Engineer: How does an antibody grip a site where hydrophobic side chains lie among charged ones and backbone groups need hydrogen-bond partners? The target is a putative endonuclease containing a URI domain, from Bacteroidota.

Target sequence: MAELVDLSADRQARFKLLTMITVYAISNLKTNYIYVGMTSNLKERINRHNSGRERTTKPYLPFELIFSEVCNDRKEGRIKEKYWKSGIGKEKLKALRDSTK

Starting Fv: VH: EVQLVQSGAEVKKPGASVKVSCKASGYNITYYPTHWVRQAPGQGLEWIGGISLFIGETKYRQKFQGRVTMTADTSTSTVYMELSSLRSEDTAVYYCARDRGPYTPDSGGGPIAVWGQGTLVTVSS VL: DVQVTQSPSSLSASVGDRVTITCRSSQSYSGLLLFDTLSWYLHKPGKAPQLLIYEASNRASGVPDRFSGSGSGTDFTLTISSLQPEDFATYYCMQSFQNPATFGQGTKVEIK

A model of the two together, with the target as the first chain:
Amino acid sequence: MAELVDLSADRQARFKLLTMITVYAISNLKTNYIYVGMTSNLKERINRHNSGRERTTKPYLPFELIFSEVCNDRKEGRIKEKYWKSGIGKEKLKALRDSTK
Amino acid sequence: EVQLVQSGAEVKKPGASVKVSCKASGYNITYYPTHWVRQAPGQGLEWIGGISLFIGETKYRQKFQGRVTMTADTSTSTVYMELSSLRSEDTAVYYCARDRGPYTPDSGGGPIAVWGQGTLVTVSS
Amino acid sequence: DVQVTQSPSSLSASVGDRVTITCRSSQSYSGLLLFDTLSWYLHKPGKAPQLLIYEASNRASGVPDRFSGSGSGTDFTLTISSLQPEDFATYYCMQSFQNPATFGQGTKVEIK
Repeated sequence: MAELVDLSADRQARFKLLTMITVYAISNLKTNYIYVGMTSNLKERINRHNSGRERTTKPYLPFELIFSEVCNDRKEGRIKEKYWKSGIGKEKLKALRDSTK
Repeated sequence: EVQLVQSGAEVKKPGASVKVSCKASGYNITYYPTHWVRQAPGQGLEWIGGISLFIGETKYRQKFQGRVTMTADTSTSTVYMELSSLRSEDTAVYYCARDRGPYTPDSGGGPIAVWGQGTLVTVSS
Repeated sequence: DVQVTQSPSSLSASVGDRVTITCRSSQSYSGLLLFDTLSWYLHKPGKAPQLLIYEASNRASGVPDRFSGSGSGTDFTLTISSLQPEDFATYYCMQSFQNPATFGQGTKVEIK
């Protein structure tokens, strides 16, 4: 007698994981530089920044992570990334960084 | 030193509202989310919601949506939780709590290391 | 919301016993976070909860070294290597991988 397995819930959970994204901010404290991005692999992306493999950020290395937020999909991620990249967003990120030191 | 001091115990009738205050000292509430957690007699810890002034977001557990409001006053360094339409099941000790560090780098919050002393809210007819 | 499930819901033990409590997350956040933001708390009636372990395996300040945490991904463990009289309490895991944070249902550790 075979027992039915609900595969739809498992597939939905795996699909959700594949669409999730992290919005992050990194800073070089010496130059007061803030970079905002989004990624599905945060540790790898920060390592790429700190190893000089990201053209835009290479002049400002080294970096430390100052903020991150997990988003349910890339649509939410793009909205949050746009906000944090804005002048107002970056001023808040600088204030956050300075409040921890 | 970091401290959270809550308002005193309350006795309420069903249908009323309660507003619990949580005064923070030793840090800036703008950069540390504040959580509200309760424990009813014989029950486990239950997260009610949290407020992050830095992100500008307030989130509530679904079961409390529509009955709970969390606010903050940065000038007095105080966070508030108001729970309306009280029922006997809302009898609990209510805690405010702060994340371990300033807005953590991983997610929207970190471990809860600093807790208020708790506020007993009793709802009885 | 992310669900976390503790096992067992209760246990009986004697002073000196090794106690193991598990916490399982409904979802893995592998790759999305730098640290597994899973924490463990001790709670006694009439007192505020006490943080024991953060980031899955780091002991909070002032917590005795008989408490240790391990695990990653979806499976996490709190171990008390030699249970002491003051350790009879209820233990909770909490995930903060994604808002809203959620607690496990608790594990009551009772004296045998």

Analyst: Every structure and outcome here is computed, not measured. Numbering runs sequentially along each chain, and binder residues carry VH or VL.

At the start, VH Phe54 in CDR-H2 nestles among target Phe67, Trp84, Lys92, Leu93 and Leu96. CDR-H3 hydrogen-bonds to a target strand at Ser68. In CDR-L1, VL Leu32 lies against target Met20, Ile21, Ser40 and Val70.

Engineer: What does VH Pro102→Leu in CDR-H3 do?

Analyst: It is about level with the start by the score and is not kept. Proline rests on target Thr100, whereas leucine finds no lasting partner. VH Tyr32 picks up Thr100 and VL Tyr29 reaches target Leu17, perhaps compensating, though VH Glu57 nears the like-charged target Glu76.

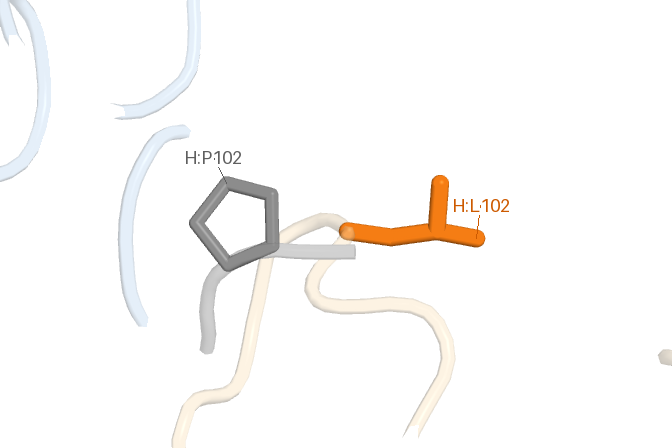
VH Pro102→Leu, with the old side chain gray and the new orange; target residues, blue in close-ups, are too distant to appear. Only one of the repeated predictions is pictured each time, with dashes for its possible hydrogen bonds; the description keeps to bonds found in a majority of the models.

Engineer: And VH Ser107→Asn, in the same loop?

Analyst: That is superior by the score and becomes the running best. Serine grazes target Ser68, and asparagine holds no steady contact, so the contacts do not explain the gain.

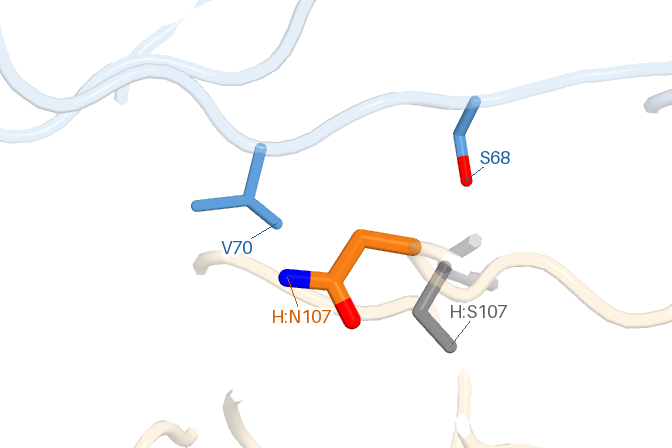
VH Ser107→Asn beside target Ser68 and Val70.

Engineer: How does VH Tyr103→Trp fare?

Analyst: By the score it is far inferior. Tyrosine lies against target Ile66 and Thr100, but with tryptophan the complex cannot be placed reliably. The larger ring may not fit, though no dependable structure confirms that.

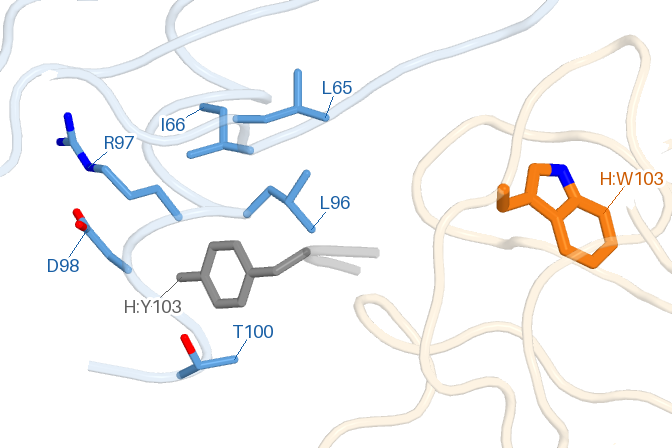
VH Tyr103→Trp laid onto the earlier pose, near target Ile66, Leu96 and Thr100.

Engineer: What about VL Tyr29→Leu with VL Leu34→Gln, both in CDR-L1?

Analyst: The pair is inferior to the running best. VL position 29 loses target Leu17, and position 34 loses target Lys43 and Leu65. The pose shifts, breaking backbone hydrogen bonds from VL Gly31 to target Leu42 and VL Leu32 to target Thr22, and parting that binder leucine from target Met20. Polar glutamine may suit a greasy contact poorly, but this round cannot separate the changes.

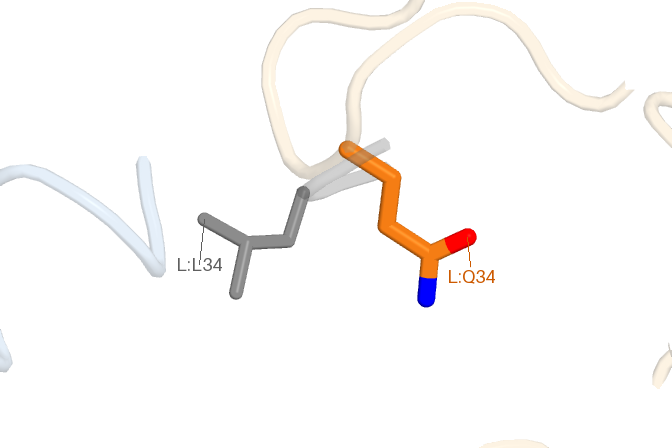
VL Leu34→Gln, with no target residue near enough to draw.

Engineer: And VH Phe54→Tyr with VH Tyr103→Leu?

Analyst: Together they are far inferior by the score. No trustworthy pose emerges to compare with the old packing. An added hydroxyl might be costly in the largely hydrophobic pocket around VH Phe54, or leucine might replace tyrosine poorly against target Ile66 and Thr100.

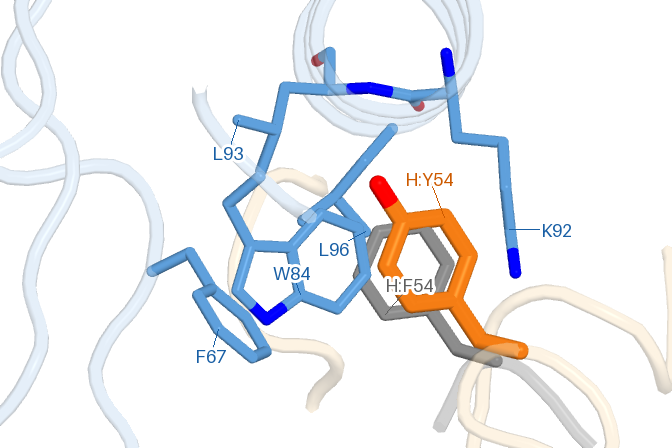
VH Phe54→Tyr laid onto the earlier pose, among target Phe67, Trp84, Lys92, Leu93 and Leu96.

Engineer: What comes of VH Asp106→Ile with VL Tyr29→Asp?

Analyst: The score is essentially unchanged, so neither is kept. Neither residue at VH 106 engages the target steadily, and VL Asp29 only brushes target Leu17, where tyrosine packs. New contacts may offset that: VH Pro105 meets target Glu69, and VH Asn107 hydrogen-bonds to the backbone of target Val70.

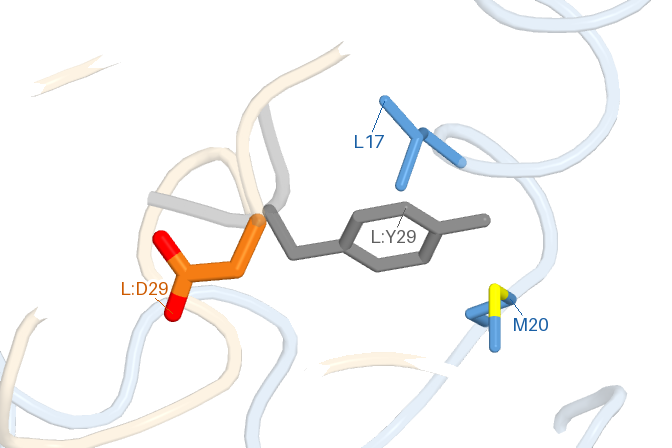
VL Tyr29→Asp beside target Leu17 and Met20.

Engineer: How about VH Pro105→Tyr in CDR-H3?

Analyst: Superior by the score, it joins VH Asn107 in the running best. Proline only skims target Leu65, while tyrosine makes a backbone-to-backbone hydrogen bond with target Ser68. Replacing proline frees the backbone and supplies an amide hydrogen, so the gain may owe more to the main chain than to the ring.

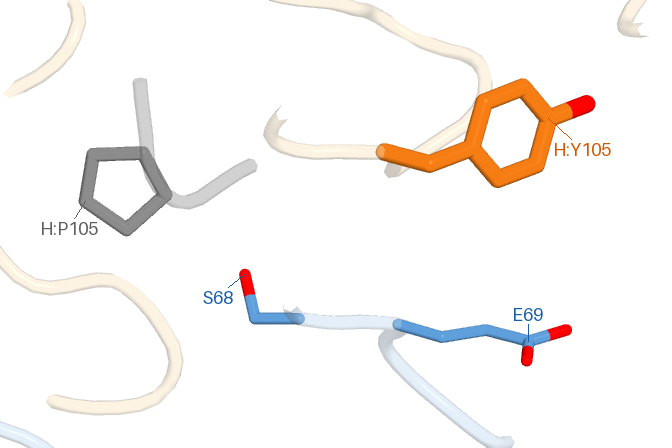
VH Pro105→Tyr near target Ser68 and Glu69.

Engineer: Next door, what does VH Asp106→Ser do?

Analyst: It comes out inferior. Both residues touch target Val70 only lightly. CDR-H3 gains contacts with target Ser68 and Leu65, but VH Glu57 approaches target Glu76, VL Gly31 loses its bond to target Leu42, and VL Leu32 leaves target Met20 and Ile21. The cost plausibly lies in that loosened CDR-L1.

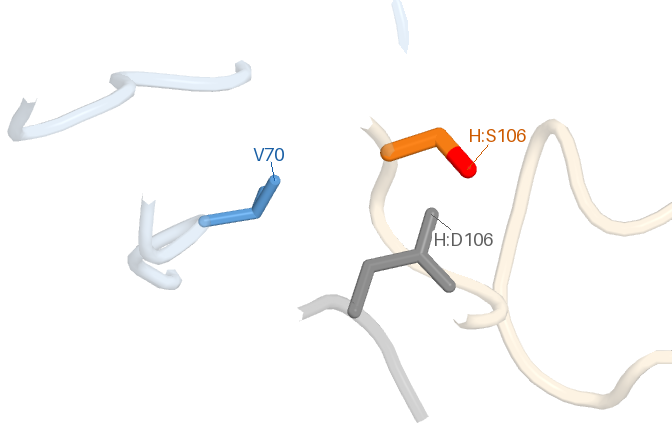
VH Asp106→Ser beside target Val70.

Engineer: And VH Asp106→Ser combined with VL Tyr29→Phe?

Analyst: The score rates this inferior too. Serine still only grazes target Val70. Phenylalanine reaches target Leu17, where the running best's tyrosine has no stable contact, and VL Leu32 joins it. Yet the same CDR-L1 holds on target Leu42, Met20 and Ile21 disappear.

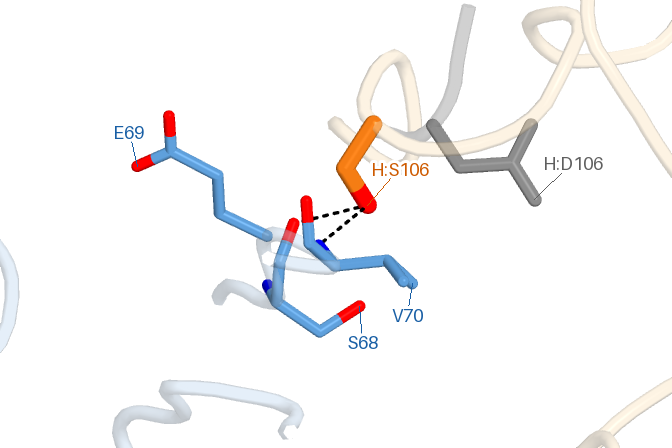
VH Asp106→Ser with target Ser68, Glu69 and Val70.

Engineer: What does VL Tyr29→Phe do alone?

Analyst: It is inferior by the score, so tyrosine stays. Without its hydroxyl, the ring settles against target Leu17 and Met20, while VL Leu32 loses target Val70. The new packing may come at that leucine's expense.

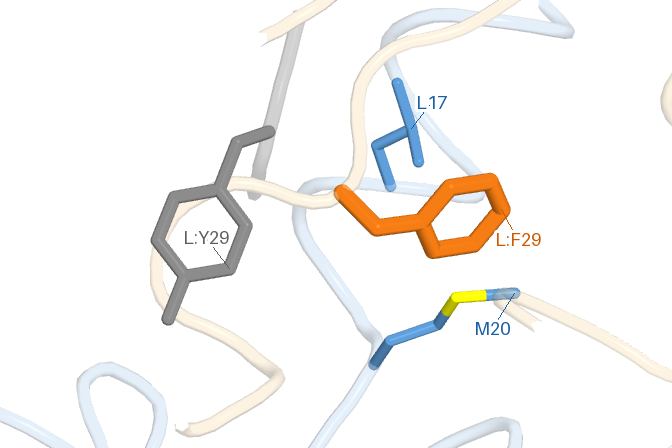
VL Tyr29→Phe near target Leu17 and Met20.

Engineer: What about VH Ala113→Asp in CDR-H3 with VL Pro100→Ile in CDR-L3?

Analyst: This pair is superior by the score, and both carry forward. Neither position contacts the target steadily, before or after, so the effect looks indirect. VH Tyr105 gains a backbone hydrogen bond to target Ser68, VH Asp106 bonds to the backbone of target Val70, and VH Asn107 leans on target Glu69. VH Glu57 sheds both its repulsive approach to Glu69 and its salt bridge with target Lys80, while VH Phe54 loses target Leu93. Neither change can be credited alone.

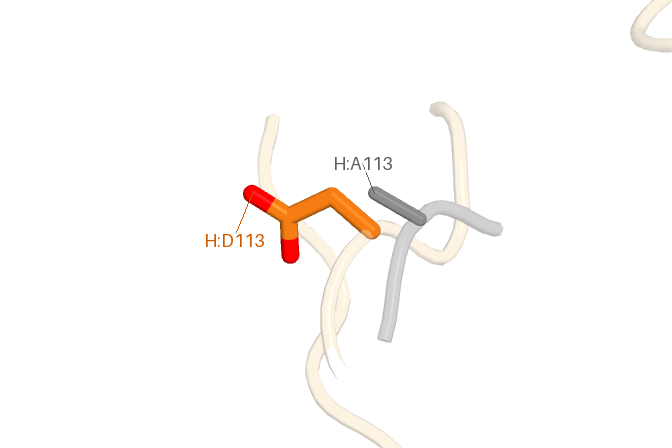
VH Ala113→Asp, with no target residue within drawing range.

Engineer: On this background, how does VH Asp106→Ser fare?

Analyst: Here it roughly ties, and aspartate stays. Serine gives up the bond and packing at target Val70 and merely brushes target Ser68, to which VH Tyr105 loses a bond. VH Asn107 takes over bonding to the Val70 backbone, which may cushion the loss.

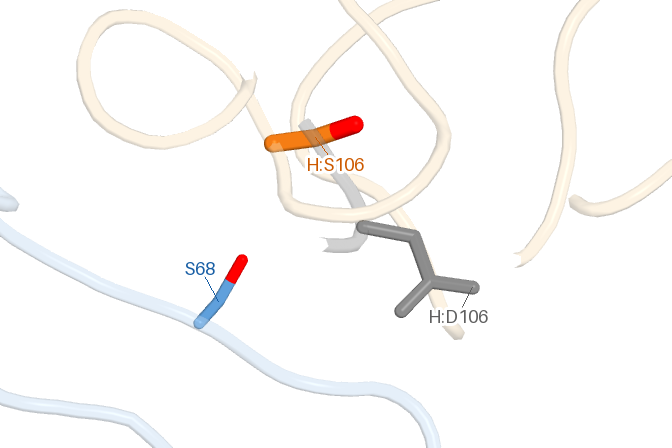
VH Asp106→Ser next to target Ser68.

Engineer: And VH Tyr103→Ile with VH Asn107→Thr?

Analyst: By the score they are on a par with the running best, which stands. Isoleucine drops tyrosine's faint contacts with target Ile66, Phe67 and Leu96. Threonine keeps a backbone bond to target Ser68 and the packing on target Glu69, perhaps enough even though VH Asp106 releases target Val70.

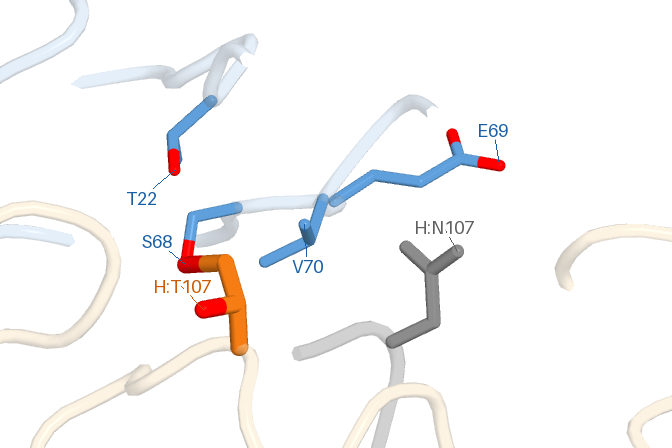
VH Asn107→Thr with target Thr22, Ser68, Glu69 and Val70.

Engineer: What happens with VH Tyr103→Asn?

Analyst: The score hardly moves, so it is not adopted. Asparagine trades tyrosine's light contacts for a glancing one with target Leu65, and VH Phe54 regains target Leu93. On this background the ring seems dispensable.

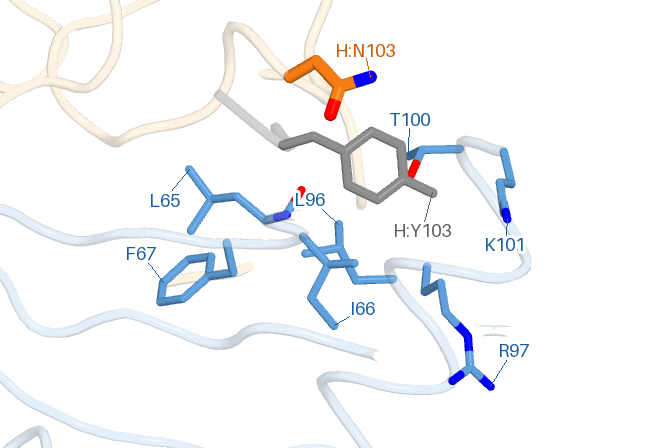
VH Tyr103→Asn near target Leu65, Ile66, Phe67 and Leu96.

Engineer: And VH Tyr103→Phe with VH Asn107→Gln?

Analyst: That round is about even, leaving the running best in place. Phenylalanine packs against target Ile66, Arg97, Thr100 and Lys101. Glutamine keeps the backbone pairing with target Ser68 and lies against it and target Phe67. VH Phe54 regains target Leu93, but VH Tyr105 loses a bond to Ser68, possibly cancelling the extra packing.

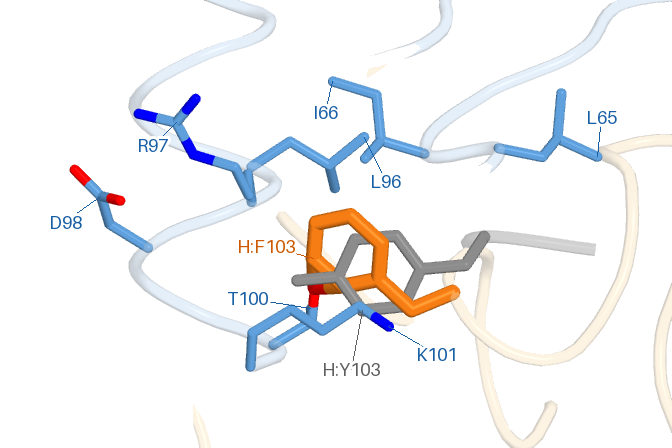
VH Tyr103→Phe among target Ile66, Arg97, Thr100 and Lys101.

Engineer: Which design is best overall?

Analyst: The one carrying VH Pro105→Tyr, VH Ser107→Asn, VH Ala113→Asp and VL Pro100→Ile. It is far superior to the start by the score, with a confidently predicted interface.

Final sequence: VH: EVQLVQSGAEVKKPGASVKVSCKASGYNITYYPTHWVRQAPGQGLEWIGGISLFIGETKYRQKFQGRVTMTADTSTSTVYMELSSLRSEDTAVYYCARDRGPYTYDNGGGPIDVWGQGTLVTVSS VL: DVQVTQSPSSLSASVGDRVTITCRSSQSYSGLLLFDTLSWYLHKPGKAPQLLIYEASNRASGVPDRFSGSGSGTDFTLTISSLQPEDFATYYCMQSFQNIATFGQGTKVEIK

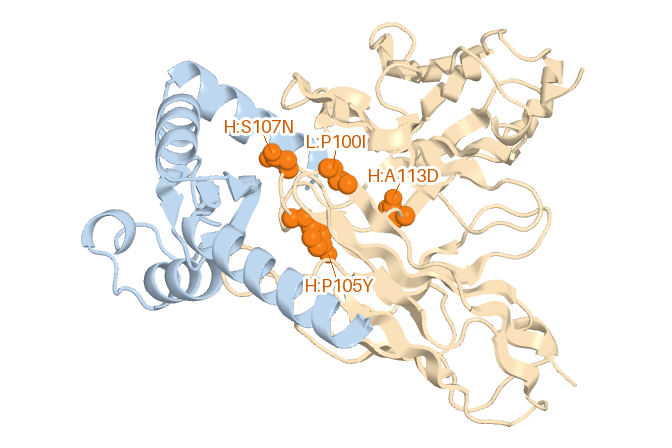
The whole final complex, target pale blue and binder pale orange, with side chains that differ from the start as orange spheres.

Engineer: So what does this target want from a binder?

Analyst: The predictions favor hydrophobic anchors combined with backbone hydrogen bonds. VH Phe54 supplies a nonpolar ring against target Phe67, Trp84 and Leu96, with VH Tyr31 and VH Tyr32 on the adjoining helix. VL Leu32 and VL Phe97 cover target Met20 and Val70, VL Leu34 meets target Lys43 and Leu65, and VL Gly31 bonds to target Leu42.

Along target Ser68 to Asn72, they favor tyrosine over proline at VH 105, with polar VH Asp106, VH Asn107 and VL Gln98 providing further hydrogen bonds. VH Asp113 and VL Ile100 are favored as a pair, without direct contact.

They disfavor tryptophan at VH 103, although smaller residues are tolerated there on the final background, and phenylalanine at VL 29. Added polarity at VH 54 or VL 34 is suspect, though seen only in paired changes. Extra packing is not favored when it loosens the hold of VL Gly31 or VL Leu32.